A phenylalanine sits in the middle of this binding site, on a helix lined with lysines and arginines. It belongs to the target, 2,3-bisphosphoglycerate-dependent phosphoglycerate mutase from Chloroflexota.

Target sequence: MGKLILVRHGKSLWNKENRFTGWIDIDLDIEGEKEAEDAGKQIKEKNILIDLAYSSIFKRAYKTGKIILDVLDKENIEIKKDWRLNERHYGKLQGLNKSEIEKEYGTKQIFLWRRDYLTKPPQISRNDIETLVKKSIFKNIPKDKFPSGESLKDTLERVNEFHKENILKKIEENKNILITAHGNSLRALVKIIEKITDEDISKLEIPTGKPIFYDYVEGDFIKV

The starting design is a three-helix minibinder of 64 residues: SQEEELKATAEQLRNAIKAGDDDAFDYYYDKAFEVGEGYGPKTTMKMITNYLNYHEAKWKAENQ

Here is the predicted structure of the unmutated complex.
Amino acid sequence: MGKLILVRHGKSLWNKENRFTGWIDIDLDIEGEKEAEDAGKQIKEKNILIDLAYSSIFKRAYKTGKIILDVLDKENIEIKKDWRLNERHYGKLQGLNKSEIEKEYGTKQIFLWRRDYLTKPPQISRNDIETLVKKSIFKNIPKDKFPSGESLKDTLERVNEFHKENILKKIEENKNILITAHGNSLRALVKIIEKITDEDISKLEIPTGKPIFYDYVEGDFIKV
Amino acid sequence: SQEEELKATAEQLRNAIKAGDDDAFDYYYDKAFEVGEGYGPKTTMKMITNYLNYHEAKWKAENQ
């Protein structure tokens, strides 16, 4: 029986500064490292033998996975980075202070950008994308798929491709899988695997550092 | 009443948004859906946005 473990990365430097992060490669802070250790301990208590590990391409998610695997005495497992697990791309909002943007756009607009399934953030330009795709961290992302700013639905579409190509194939082989990623990308993944409707996703919350456990039983993910 | 509790929760959510306080945002967002469970999630989202507008308008009237 294959098992799936999802962990949202611990707090980052910009979580404490109340900035939209998205696709900016901000590292964990020390509190976030402690949250990753605690997640590892919680997983260790379940006595699950991890076979495969995936993360987004960003340091905060990758390091969370590395810390967890170290706690499990599984540091020999390579974490496979995949951009489709990246956080939701927040377009022009990335790097901006949330309260400063609220002063310009109001609380309703901030709320919609953060939680509405279909609302897209302000889009970055084609010129910005052409510069960003040259960065080595983004080398494996098809140019025509590099986002200018994502709704939650847009994030879900790429997460679903990752799920079909990696999670489903390996979980059906009875592999135990660890995934470390982000708040919105994991919200999308949980929507997919728990078959949550578009209307119900609004109430879904993914806390940092708290593992979510699933057993894969006869084609279904059963939350433990 | 459930409606008044949701309106008060939306005020706290507004405060969290203005402060950029992600922990409070997450807490009051979850609380809003607990309070609004009887309405269903689509209606609760609509009520939250309406109450955010209400509290913003009230604040402007009191501070302008």
């Amino acid at each position: 029986m294959g098992k799936l473990i999802l962990v949202r990365h611990g707090k980052s430097l910009w979580n404490k500064e109340n900035r939209f992060t998205g696709w900016i490669d901000i590292d964990l802070d020390i509190e976030g490292e402690k949250e990753a250790e605690d997640a590892g301990k919680q997983i260790k208590e379940k006595n699950i033998l991890i076979d495969l590990a995936y993360s987004s391409i960003f340091k905060r998610a990758y390091k969370t996975g590395k810390i967890i695997l170290d706690v499990l005495d599984k540091e020999n497992i390579e974490i496979k980075k995949d951009w489709r697990l990246n956080e939701r791309h927040y377009g022009k909002l990335q790097g901006l202070n949330k309260s400063e943007i609220e002063k310009e756009y109001g609380t309703k607009q901030i709320f919609l950008w953060r939680r509405d399934y279909l609302t897209k953030p302000p889009q970055i330009s084609r010129n910005d994308i052409e510069t960003l795709v040259k960065k080595s961290i983004f080398k494996n992302i098809p140019k025509d798929k590099f986002p200018s700013g994502e709704s939650l639905k847009d994030t879900l579409e790429r997460v679903n491709e990752f799920h079909k190509e990696n999670i489903l194939k390996k979980i059906e082989e009875n592999k135990n899988i660890l995934i470390t990623a982000h708040g919105n990308s994991l919200r999308a993944l949980v929507k997919i695997i728990e078959k949550i409707t578009d209307e119900d996703i609004s109430k879904l919350e993914i806390p940092t550092g708290k593992p979510i456990f699933y057993d894969y039983v006869e084609g279904d993910f059963i939350k433990v | 009443s459930q409606e008044e509790e949701l309106k008060a929760t939306a005020e706290q959510l507004r405060n969290a948004i203005k402060a950029g306080d992600d922990d409070a945002f997450d807490y009051y967002y979850d609380k809003a859906f607990e309070v609004g469970e009887g309405y269903g999630p689509k209606t609760t989202m609509k009520m939250i946005t309406n109450y955010l507008n209400y509290h913003e308008a009230k604040w402007k009237a009191e501070n302008q």

Every structure and outcome here is computed, not measured in a lab.

That phenylalanine, target F111, is surrounded by binder residues L13, F25, Y29, M45, I48, T49 and L52. Each variant below makes one mutation in the incumbent, the best design so far, and is compared with it.

## P to Y at position 41

Binder P41, in helix 3, rests against target E199 and D200. For the tyrosine variant, predicted affinity holds steady. The tyrosine reaches target Y117, D198, E199 and I201, but binder Y29 and M45 lose touch with target S202. Gains and losses may cancel, and proline stays.

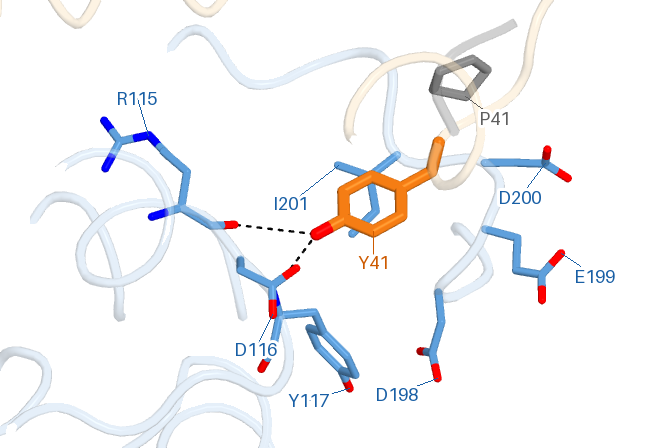
P to Y at position 41, with the old side chain gray, the new one orange, and target residues including Y117, E199 and D200 blue. Each close-up shows one of several predicted models, with close polar atoms joined by dashes; the text counts only contacts that most of the models share.

## F to K at position 25

Binder F25, in helix 2, lies against target F111, R114 and R115. Modelled with the target, the lysine variant is seemingly a much weaker binder, with no reliable pose. Trading an aromatic ring for a positive charge beside two arginines probably costs packing and adds repulsion.

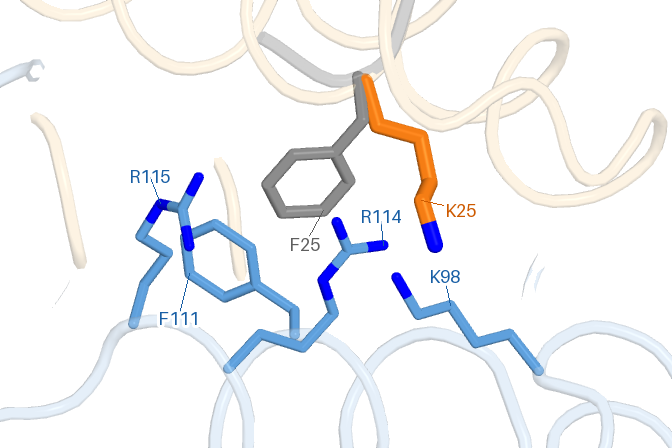
F to K at position 25, overlaid on the earlier pose beside target F111, R114 and R115.

## Y to Q at position 29

Binder Y29, in helix 2, contacts target F111, R115 and S202, hydrogen bonding to the serine's backbone. Glutamine here leaves predicted binding flat against the incumbent. It keeps that bond and adds one to target R115, which loses its salt bridge with binder D26, perhaps an even trade.

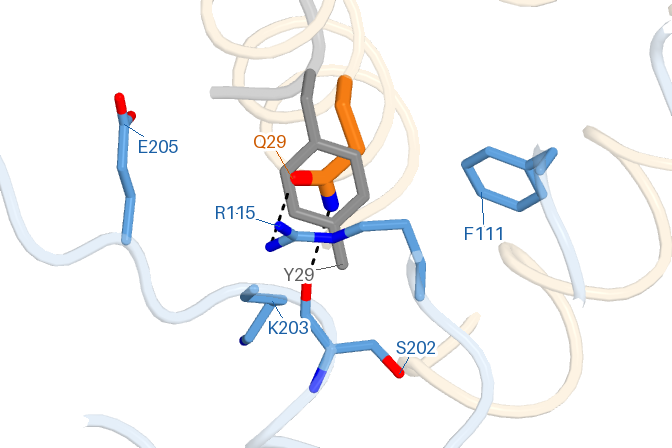
Y to Q at position 29, with target F111, R115 and S202.

## D to A at position 22

Binder D22, in helix 2, forms salt bridges with target K98 and R114. For the alanine variant, predicted affinity declines. No dependable pose emerges, but a methyl group cannot pair with either charge, which likely explains the loss.

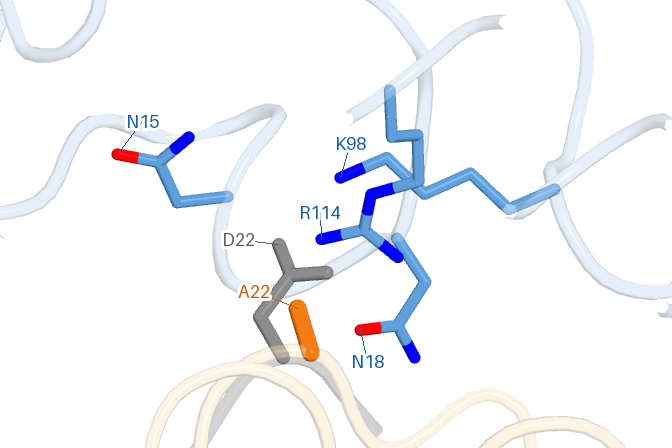
D to A at position 22, overlaid on the earlier pose near target K98 and R114.

## I to H at position 17

Binder I17, in helix 1, nestles against target T107 and I110. The modelled histidine variant appears to bind far more weakly. Its placement is uncertain, though a flat, polar ring plausibly suits this spot less than a branched hydrocarbon does.

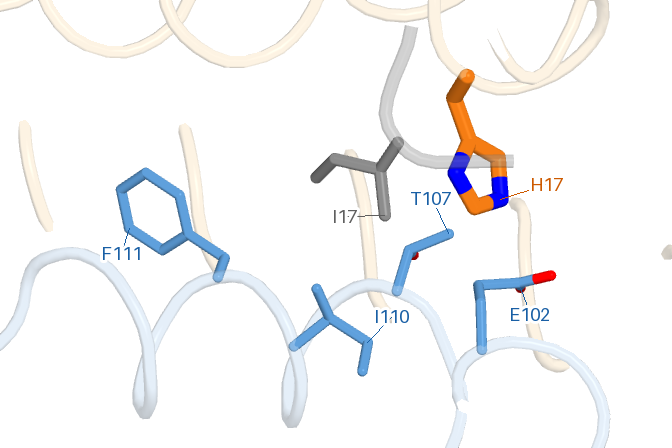
I to H at position 17, overlaid on the earlier pose near target T107 and I110.

## Y to T at position 29

The incumbent still has Y29 spanning target F111, R115 and S202. With threonine, predicted binding is sharply up, and this variant becomes the incumbent.

Threonine keeps the contacts with target F111 and R115 and gives up S202. Binder M45 and T49 gain target D116 and L112, respectively, but they also do so in both earlier neutral variants. A short, branched side chain may let the helices settle better than tyrosine or glutamine allows, though the contacts alone don't explain so large a gain.

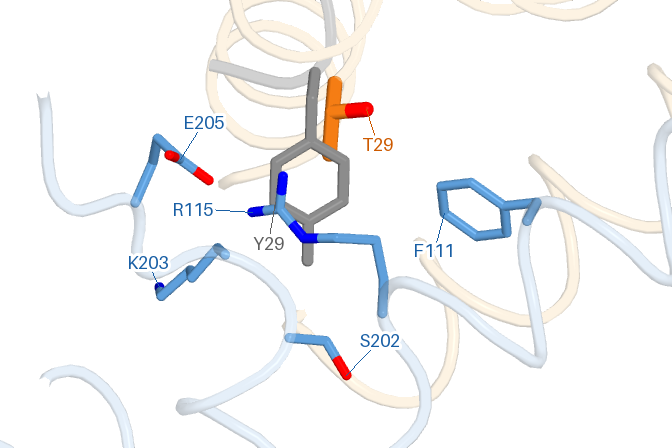
Y to T at position 29, with target F111, R115 and S202.

## N to D at position 53

Binder N53, in helix 3, leans on target K108. For the aspartate variant, predicted affinity improves, and the mutation is carried forward. Aspartate has nearly the same shape, so the likely benefit is its charge: it preserves the contact and adds a salt bridge to that lysine.

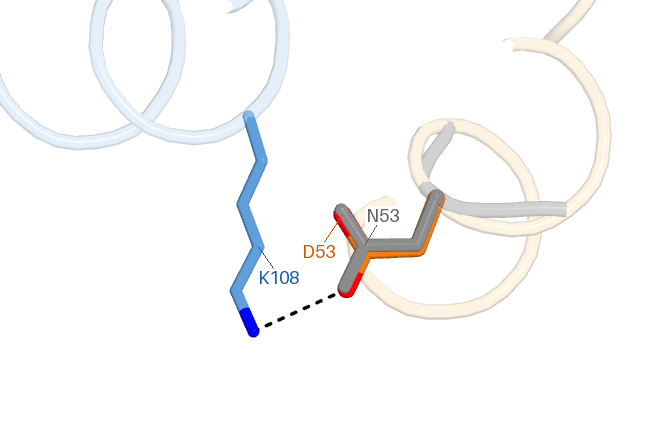
N to D at position 53, with target K108.

## D to T at position 22

Binder D22 still pairs with target K98 and R114. In the modelled complex, the threonine variant looks like a weaker binder. It hydrogen bonds to target N18, apparently poor compensation for two salt bridges. Binder K18 also loses its packing against target E102 and T107.

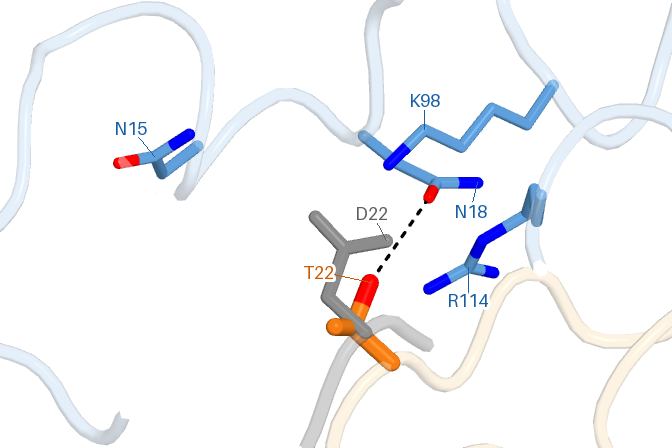
D to T at position 22, with target N18, K98 and R114.

## K to R at position 18

Binder K18, in helix 1, touches target T107, forms a salt bridge with E102 and bonds through its backbone to S99. Arginine leaves computed binding level with the incumbent. The backbone bond and packing against target E102 survive, while the salt bridge and T107 contact go, suggesting those two are dispensable here.

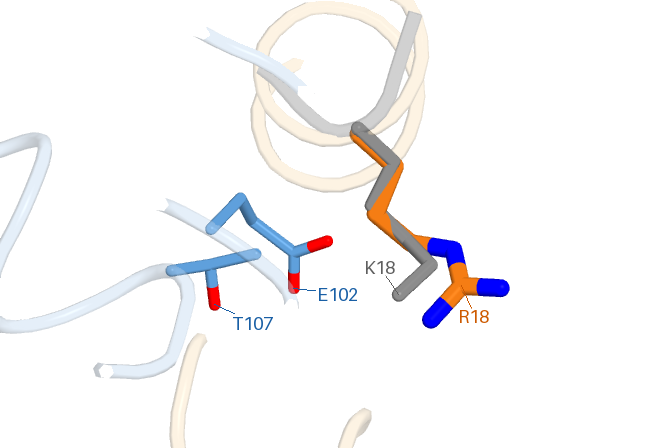
K to R at position 18, with target E102 and T107.

## D to K at position 30

Binder D30, in helix 2, only grazes target K203. For the lysine variant, predicted affinity improves, giving a new incumbent. The lysine merely brushes target E205, without a salt bridge. Longer-range electrostatics may be responsible, since the mutation replaces a negative charge with a positive one near that glutamate.

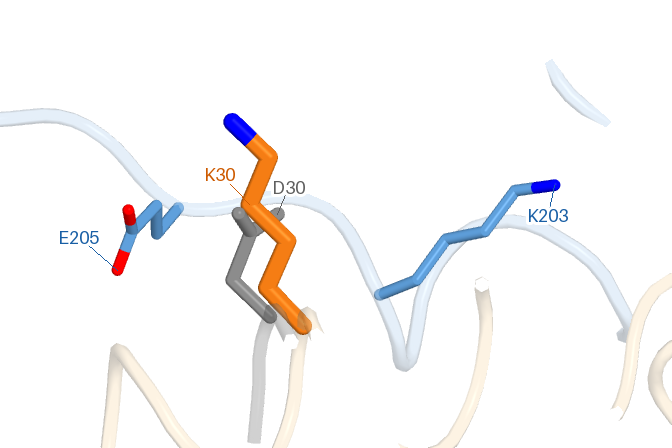
D to K at position 30, with target K203 and E205.

## F to E at position 25

Binder F25 covers target F111, R114 and R115. The glutamate variant, as modelled, seems a weaker binder. Of those three it holds only R114, with which both it and binder D26 now form salt bridges. Favorable charge may explain why the drop is milder than with lysine, but it apparently cannot replace the ring's packing.

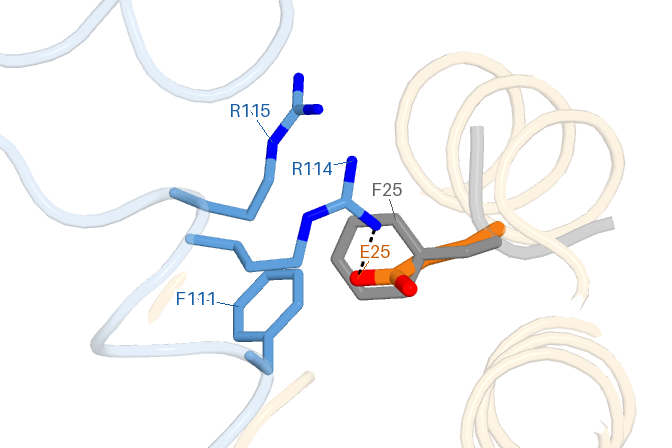
F to E at position 25, with target F111, R114 and R115.

## L to E at position 52

Binder L52, in helix 3, sits against target K108 and F111. With glutamate, predicted binding is far below the incumbent's. The new residue finds no stable partner, and binder T49 and D53 lose packing against target L112 and K108, respectively. Despite new contacts elsewhere, removing a hydrophobic residue here likely unsettles the helix's fit.

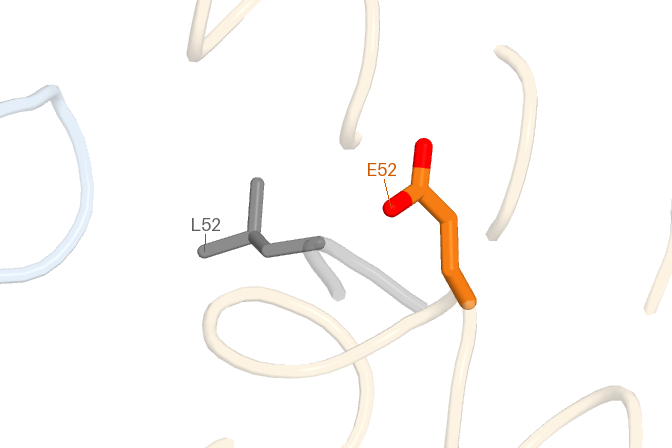
L to E at position 52, with the old binder overlaid on the new pose and no target residue near enough to draw.

## P to R at position 41

Binder P41 meets the target's acidic E199 and D200. For the arginine variant, predicted affinity declines steeply. Arginine keeps both contacts and adds a salt bridge to target D200, so the contacts don't explain the result. Nor does losing proline seem sufficient, given that tyrosine is tolerated in the starting design.

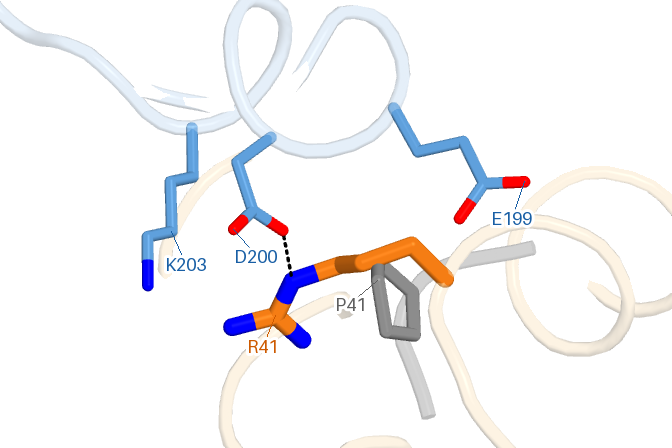
P to R at position 41, with target E199, D200 and K203.

## F to N at position 33

Binder F33, in helix 2, lies across target S202 and K203. Modelled in the complex, the asparagine variant seems to bind much more weakly. It reaches only target K203, suggesting that a small polar side chain covers too little of this surface.

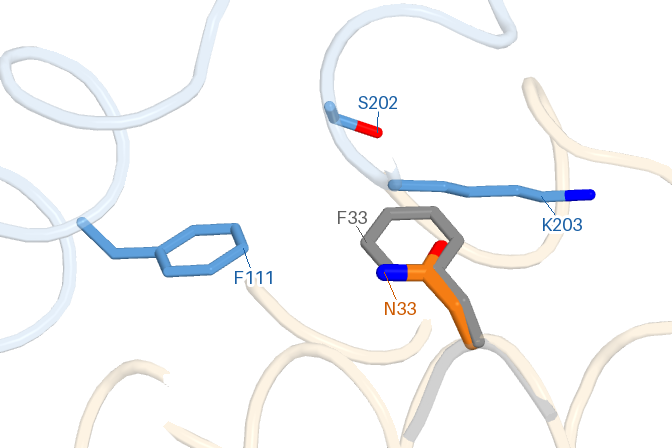
F to N at position 33, with target F111, S202 and K203.

## I to L at position 17

In the incumbent, I17 touches target E102, T107 and I110. Leucine brings predicted binding down. It loses target E102, and binder K18 slips off target T107. Since leucine is similarly hydrophobic, the shape of the side chain appears to matter too.

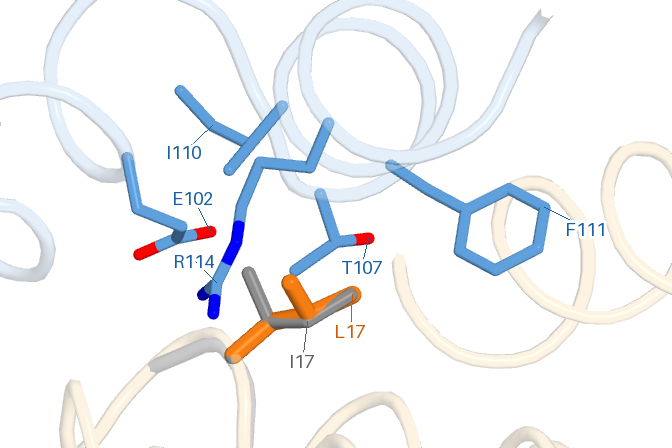
I to L at position 17, with target E102, T107 and I110.

## D to I at position 22

Binder D22 bridges target K98 and R114. For the isoleucine variant, expected affinity falls sharply. Isoleucine only skims those two and target N15 and N18, probably leaving a greasy group stranded in polar surroundings.

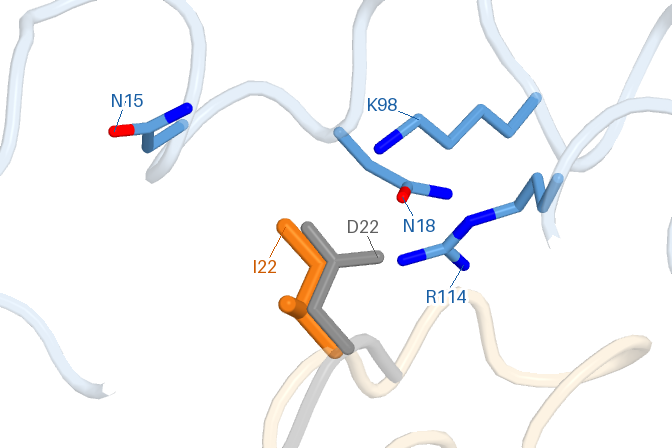
D to I at position 22, with target N15, N18, K98 and R114.

## F to Y at position 33

Binder F33 rests on target S202 and K203. The modelled tyrosine variant is seemingly no different as a binder, so phenylalanine stays. Both contacts persist, which suggests that the ring does the work and the hydroxyl adds little.

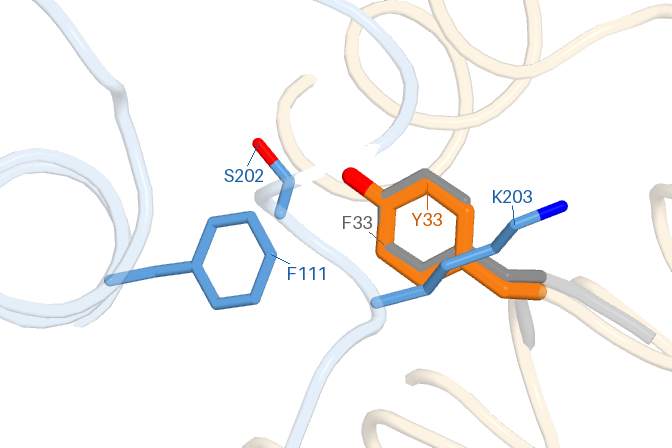
F to Y at position 33, with target F111, S202 and K203.

## R to L at position 14

Binder R14, in helix 1, contacts target T107. With leucine, predicted binding is flat, and the incumbent stands. Leucine touches the same threonine, so the charge seems unnecessary. Elsewhere, binder E56 gains a hydrogen bond to that threonine's backbone, while binder M45 loses target D116.

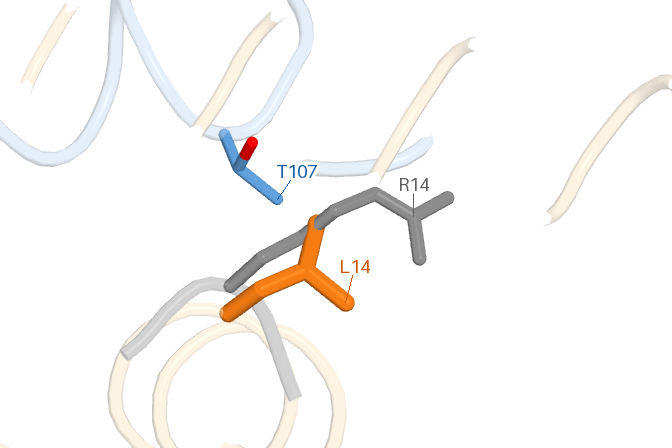
R to L at position 14, with target T107.

## What this target wants

The best design combines Y to T at position 29, D to K at position 30 and N to D at position 53. It has a confidently modelled interface and is predicted to bind far better than the start.

Its sequence: SQEEELKATAEQLRNAIKAGDDDAFDYYTKKAFEVGEGYGPKTTMKMITNYLDYHEAKWKAENQ

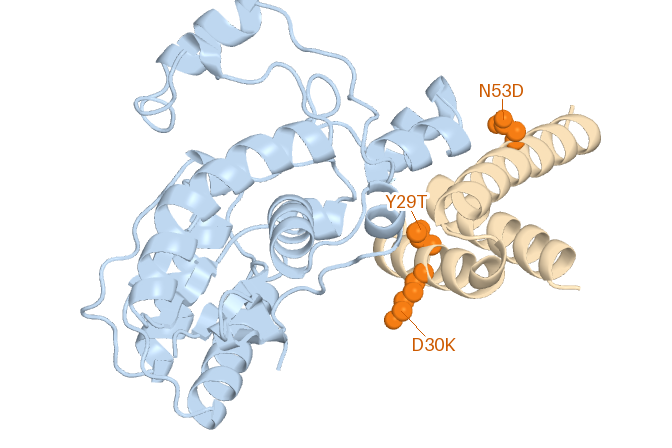
The whole final complex, with the target pale blue, the binder pale orange and the mutated side chains as orange spheres.

The predictions favor a hydrophobic center around target F111, with binder F25 and L52 kept and a compact threonine at position 29. On either side, they favor isoleucine at 17 against target T107 and I110, and an aromatic ring at 33 over target S202 and K203.

Around that center they favor complementary charges: aspartate at 22 for target K98 and R114, aspartate at 53 for target K108, and lysine at 30 near target E205. Binder positions 14 and 18 each tolerate the one substitution tried.

They disfavor charges at 25 or 52, uncharged replacements at 22, histidine or leucine at 17, and asparagine at 33. They also disfavor arginine at 41, however attractive its salt bridge looks.